# Tuning a nanobody against a DUF2185 protein

The target is a DUF2185 domain-containing protein from Persicirhabdus sediminis, possibly a single domain of it. The site is largely a strand surface with exposed hydrophobic side chains, bordered by acidic loops and the chain's C-terminal end.

Target sequence: MMINNPNYLFPQAENTACYTSKHIIEDGKPILHVVHDEDGEWQFMGDQECDVEDARIVTMGQIVQLDPSVNGLYEMPSGIGAFRESVGGEWKPYKLQ

Starting nanobody: QVQLQESGGGLVQAGGSLRLSCAASERDSRTVAVGWFRQAPGREREFLAQIRLVTGSTYYAESVKDRTTISRDNAKNTVYLEMNNLNADDTGIYFCAAKPLFSRGSTEGSTYWGQGTQVTVSS

In silico complex, binder last:
Amino acid sequence: MMINNPNYLFPQAENTACYTSKHIIEDGKPILHVVHDEDGEWQFMGDQECDVEDARIVTMGQIVQLDPSVNGLYEMPSGIGAFRESVGGEWKPYKLQ
Amino acid sequence: QVQLQESGGGLVQAGGSLRLSCAASERDSRTVAVGWFRQAPGREREFLAQIRLVTGSTYYAESVKDRTTISRDNAKNTVYLEMNNLNADDTGIYFCAAKPLFSRGSTEGSTYWGQGTQVTVSS
């Protein structure tokens, strides 16, 4: 396990807060849905139904350490989300409504 | 459908305080944050404060952080903004906004806004 994450590609600082769910960080479910919202915050989610009680706040560095494949979205602008069918699959971008 | 309604605005004396309420029409278990914004005539909308419902943590704009408090009463589905030591520059329309959690297949959901409440500060 690396203590540092030298393969962090996002322009945000590694300690930037972001949202995820207990399913991702506690239960080991895959990240399948990523949002860069209009306020510039990020969400890294799976395919589970979630309530606020399931939400977790972590750092973007922790997310990249957990799943480096999210680095592919490093240039995704605010107001855009992306989903994929599986880890390693193609990201399908969409505009937030 | 969840709707946000601001209240508590009106005429306030300079040096006084305001306490605004942002009431949700029903509990929305997918809301992860609620924020307050304001807009003075002829100016851009300005962020004031946000409360993250996941942790209860708060964040304030530097310009107002020394005199502003955001809080929530979960039983009433209401978020409050308190601001002290008001001056004429605090005049404007105050809005609350809710940020949704984006989960399971959702391509919808964006920050949604209340209608706003006018605050006017007089000398």

Numbering runs sequentially along each chain, without an antibody scheme. All structures and binding outcomes here are computed predictions, not measurements. Each round modifies the best design so far, called the reference.

## Round 1: F102L and S103P

With F102L and S103P in CDR3, the nanobody is a poorer predicted binder. Its Phe102 rests against target His33, Val35, Gln43 and Leu96. Leucine keeps most of this, including a backbone hydrogen bond to Gln43, but no longer reaches Leu96. Binder position 103 only grazes the target either way. The smaller side chain may fill the patch less well, though proline could also contribute.

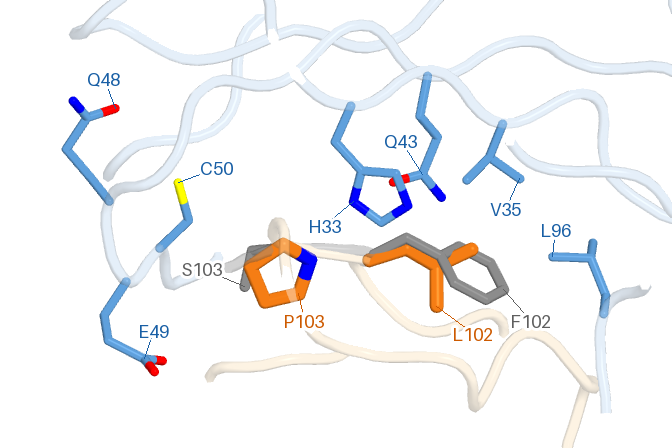
F102L and S103P near target His33, Val35, Gln43 and Leu96, with old side chains gray, new ones orange and target residues blue. Here and below, any dashes link polar atoms that lie close in one sampled model; the description keeps to bonds found in a majority of the models.

## Round 2: L101T

L101T comes out far behind in the prediction. In the reference, CDR3's Leu101 nestles among target Met45, Cys50, Asp51 and Ala55; the variant cannot be placed reliably. Threonine is shorter and more polar, so it probably leaves this mostly hydrophobic patch underfilled.

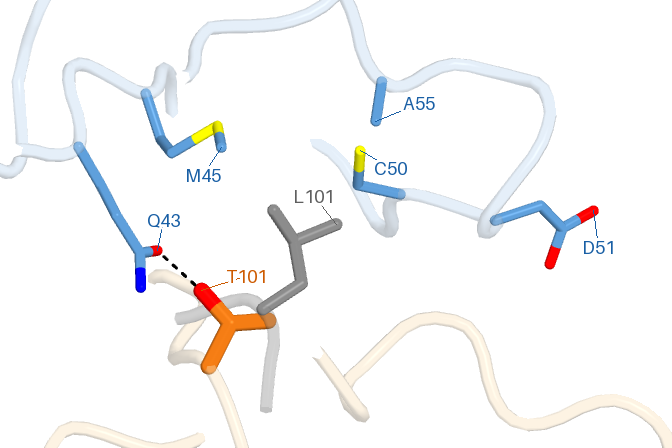
L101T beside target Met45, Cys50, Asp51 and Ala55.

## Round 3: V32F and A33F

The CDR1 pair V32F and A33F is predicted to bind far more weakly. Binder Val32 sits against target Tyr19, which binder Ala33 only brushes. No dependable complex emerges with the phenylalanines. Crowding is plausible, but this round cannot say which ring would cause it.

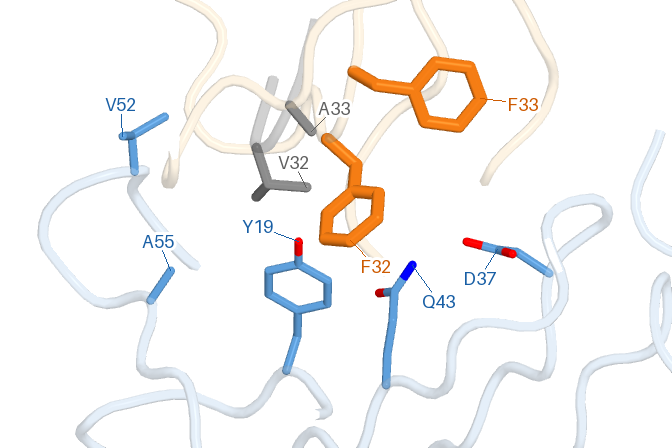
V32F and A33F near target Tyr19, Val52 and Ala55.

## Round 4: R30L and V32S

Combining R30L and V32S in CDR1 gives a much poorer predicted binder. Binder Arg30 makes only glancing contact with target Cys50, whereas Val32 leans on target Tyr19. The variant's placement is uncertain. A small, polar serine would cover that aromatic ring poorly, although losing arginine's charge near an acidic surface could matter too.

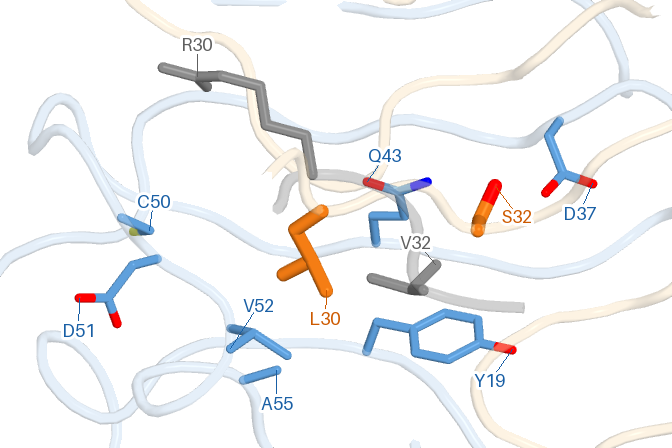
R30L and V32S near target Tyr19, Cys50 and Val52.

## Round 5: K99A and S103P

K99A with S103P falls far behind in the prediction. CDR3's Lys99 forms salt bridges with target Asp37, Asp39 and Glu41, an acidic cluster that alanine cannot engage. That loss is a likely reason no convincing binding arrangement remains, but the proline's share is not separated.

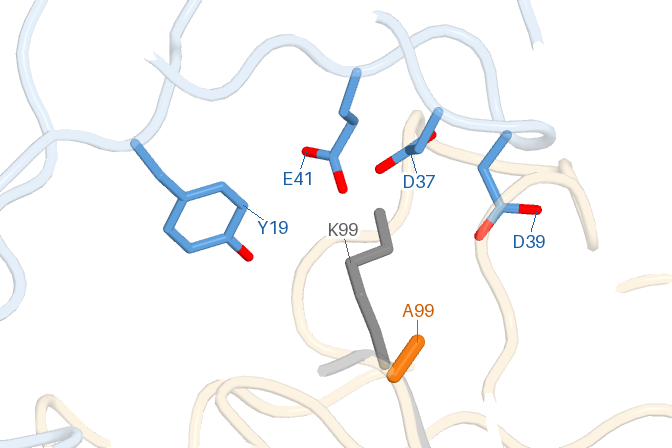
K99A, with the variant laid onto the earlier design's pose, beside target Asp37, Asp39 and Glu41.

## Round 6: V32F

V32F alone is predicted to bind much more weakly. The valine's fit against target Tyr19 gives way to a complex too uncertain to interpret. This change is therefore enough to produce a setback like that of round 3, suggesting little spare room at binder position 32.

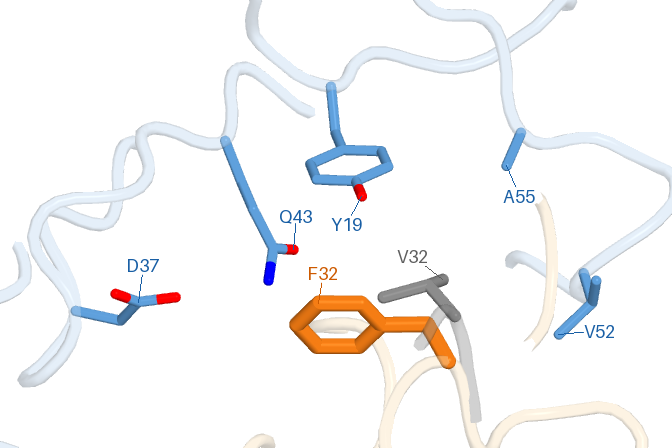
V32F beside target Tyr19, Gln43 and Val52.

## Round 7: A33F and S106N

A33F in CDR1 and S106N in CDR3 make a far poorer predicted binder. Originally, Ala33 just skims target Tyr19 and Ser106 skims target His33; afterwards there is no trustworthy placement. Such light contacts do not explain the drop. Phenylalanine might distort the nanobody's own loops, but neither change is isolated.

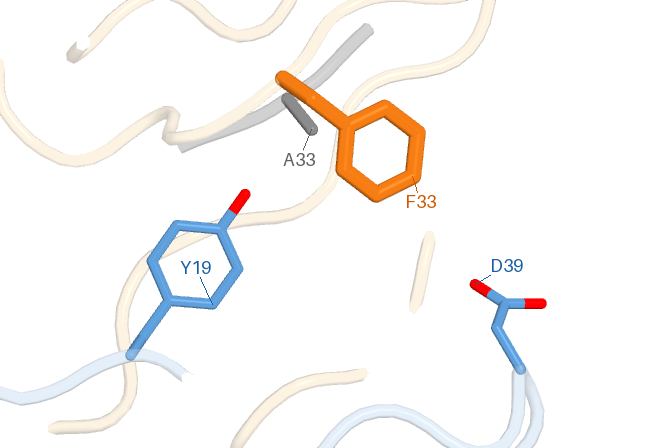
A33F near target Tyr19 and Asp39.

## Round 8: G109R

G109R comes out ahead in the prediction. CDR3's Gly109 hardly reaches the target's terminal Gln97, while arginine lies against it, and neighbouring binder Ser110 gains contact with target Glu38. The long side chain probably adds useful contact surface, and its charge may suit this acidic target. The variant becomes the reference.

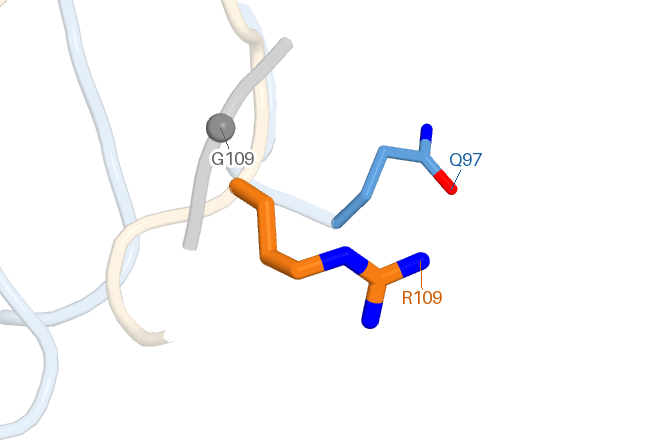
G109R beside target Gln97.

## Round 9: F102L and S103P

On the Arg109 background, F102L and S103P are predicted to bind more weakly. Leucine keeps target Val35 and the backbone hydrogen bond to Gln43, but loses phenylalanine's packing against Gln43 and Leu96. Binder Pro103 gains a backbone hydrogen bond to target His33, which apparently does not compensate. Binder Leu101 and Ser110 also slip away from target Ala55 and Glu38, respectively.

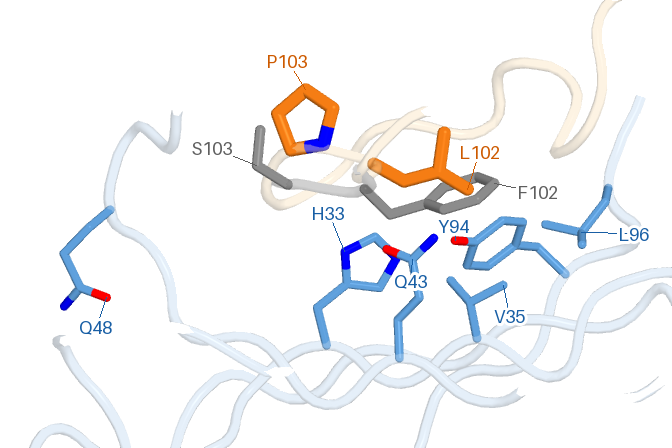
F102L and S103P near target His33, Val35, Gln43 and Leu96.

## Round 10: R30G and E108V

R30G in CDR1 with E108V in CDR3 yields a poorer predicted binder. Arg30's faint contact with target Cys50 disappears, as does Glu108's with target Leu96 and Gln97. Packing is also lost between binder Ser29 and target Asp51, and between binder Ser110 and target Glu38. Either replaced residue may help position its neighbours.

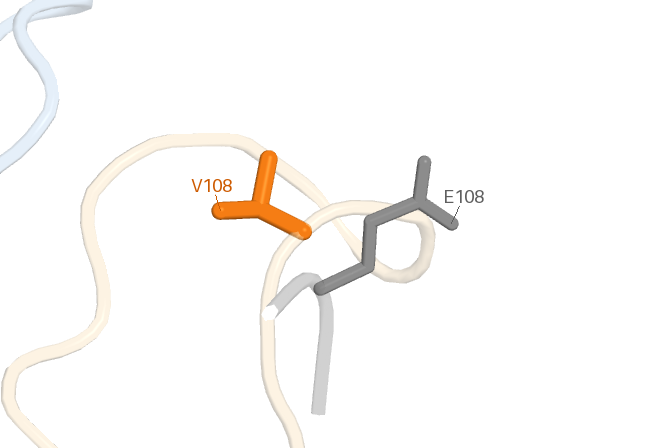
E108V, with the old binder laid onto the new pose and no target residue close enough to draw.

## Round 11: K99G and R109P

The CDR3 changes K99G and R109P come out far behind in the prediction. They remove the lysine that pairs with target Asp37, Asp39 and Glu41 and the arginine lying against target Gln97, leaving no reliable complex. As in round 5, lost positive charge is a reasonable suspect, though glycine and proline could also reshape the loop.

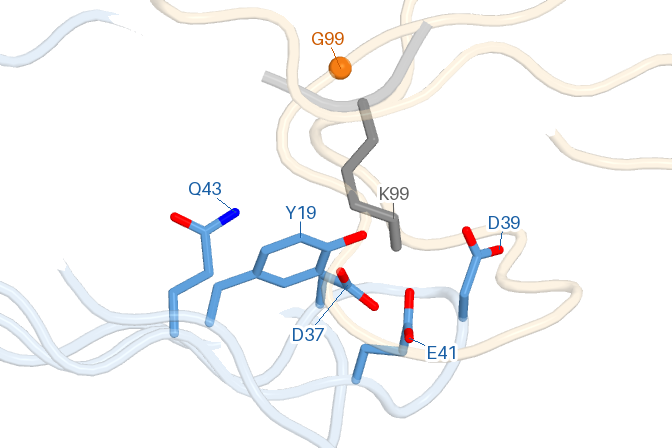
K99G, with the variant laid onto the earlier design's pose, near target Asp37, Asp39 and Glu41.

## Round 12: P100R and T111S

With P100R and T111S in CDR3, the nanobody is predicted to bind more tightly. Arg100 retains proline's backbone hydrogen bond to target Gln43. Where Thr111 only brushed target Glu38, Ser111 makes a backbone hydrogen bond to it and also bonds to target Asp39.

Further along, binder Ser103 and Arg104 gain hydrogen bonds to the backbones of target Cys50 and Gln48, and binder Lys99 settles against target Glu41. Binder Val54 and Ser110 lose their packing with target Ile57 and Glu38. The loop seems to reseat itself, and neither change can be credited alone. Both enter the reference.

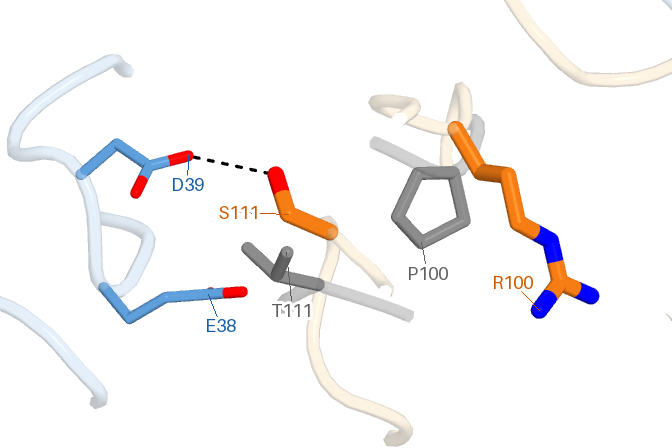
T111S and P100R with target Glu38 and Asp39.

## Round 13: T107V and S111Y

T107V and S111Y, both in CDR3, produce a much poorer predicted binder. Thr107 lies against target Phe83 and Tyr94 and pairs backbone to backbone with Gln97; valine, despite its similar shape, holds none of these. Tyr111 still bonds to target Asp39 but loses the bond to Glu38.

Binder Gln50 gains a hydrogen bond to target Asp39, yet other contacts go, including binder Arg100's bond to target Gln43. Either the missing threonine hydroxyl or the bulky tyrosine might displace the loop.

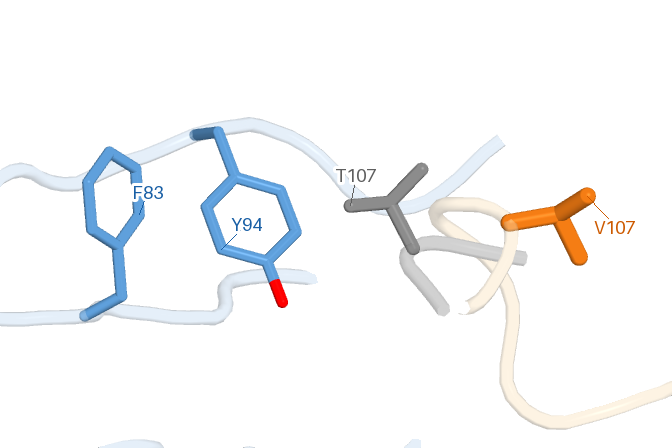
T107V beside target Phe83 and Tyr94.

## Round 14: T31V and L53Y

T31V in CDR1 and L53Y in CDR2 give a better predicted binder. Position 31 grazes target Val52 before and after, and Tyr53 now just reaches that residue, where leucine had no consistent target contact. These marginal contacts do not really explain the gain. Both changes are carried forward.

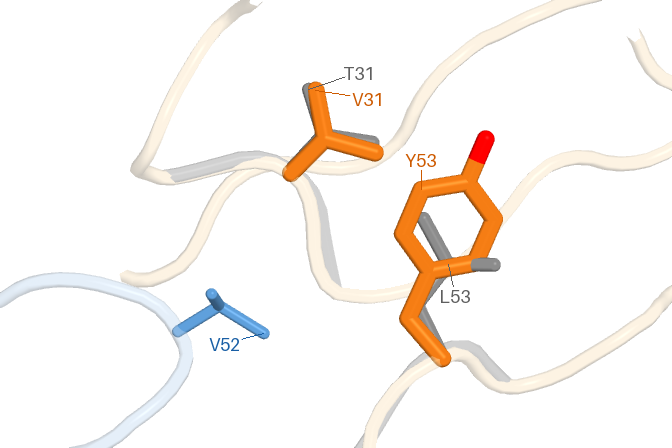
T31V and L53Y near target Val52.

## Round 15: S29N

S29N in CDR1 comes out about level in the prediction. Asparagine preserves serine's main-chain hydrogen bond with target Val52 and adds contact with target Asp51, while binder Val54 gains contact with target Ala55. The backbone bond, available to either residue, may be what matters here. The reference keeps Ser29.

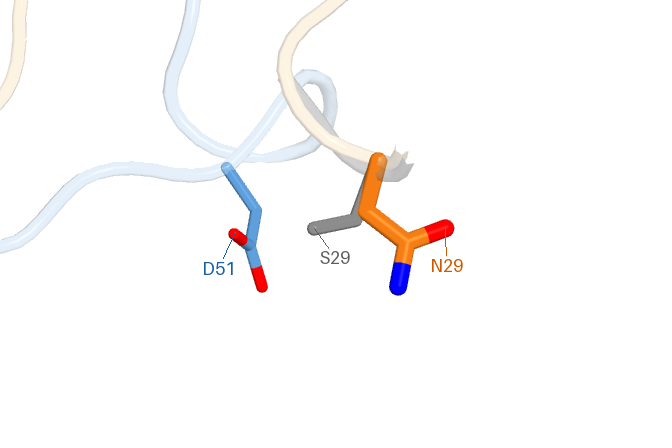
S29N beside target Asp51.

## Round 16: V54L and F102E

The variant with V54L in CDR2 and F102E in CDR3 is predicted to bind far more weakly. Leu54 sits more firmly against target Ala55 than valine did. Glu102 keeps target His33, Val35 and the backbone bond to Gln43, but loses packing with Gln43 and Leu96. Binder Ser103 and Arg104 also lose hydrogen bonds to the backbones of target Cys50 and Asp47. A carboxylate probably suits this partly hydrophobic patch on an acidic protein poorly, although V54L may contribute.

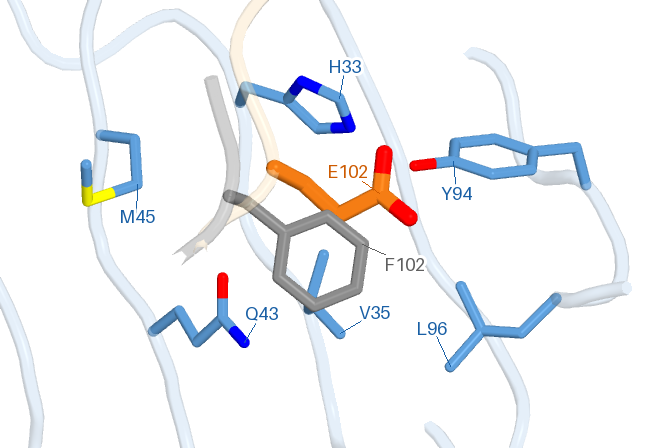
F102E among target His33, Val35, Gln43 and Leu96.

## The resulting design and what the target wants

The best design is the reference from round 14, carrying T31V, L53Y, P100R, G109R and T111S. It is a far better predicted binder than the start, with a confidently modelled interface.

Final nanobody: QVQLQESGGGLVQAGGSLRLSCAASERDSRVVAVGWFRQAPGREREFLAQIRYVTGSTYYAESVKDRTTISRDNAKNTVYLEMNNLNADDTGIYFCAAKRLFSRGSTERSSYWGQGTQVTVSS

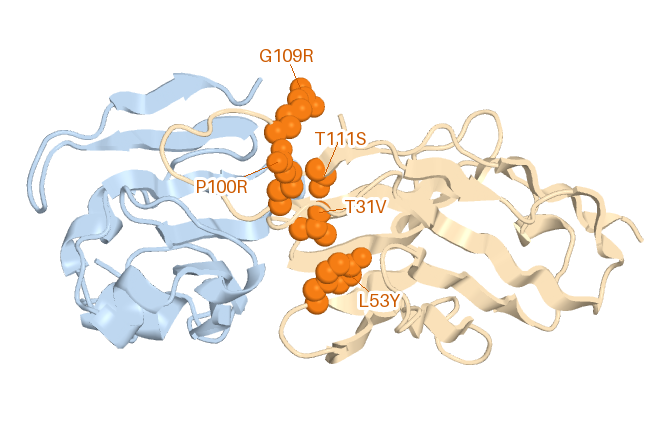
The whole final complex, with the target pale blue, the binder pale orange and side chains that differ from the start as orange spheres.

The predictions favor an interface led by CDR3, with a hydrophobic centre and polar edges. At the centre, they favor a leucine at binder position 101 against target Tyr19, Met45 and Ala55, an aromatic ring at 102 reaching target Val35 and Leu96, and a compact valine at 32 against target Tyr19.

Around this, the favored design offers positive charge through Lys99, facing target Asp37, Asp39 and Glu41, and through Arg52, also paired with Glu41. Binder Thr107 and Arg109 hold the target's C-terminal end, small hydroxyl-bearing Ser110 and Ser111 bond to the acidic cluster, and Ser103 and Arg104 follow the target loop from Asp47 to Cys50.

The predictions argue most directly against a bulky ring at binder position 32 and a short polar residue at 101. From paired changes, they also discourage removing Lys99, replacing Phe102 with a smaller or acidic residue, putting serine at 32 or phenylalanine at 33, and combining valine at 107 with tyrosine at 111.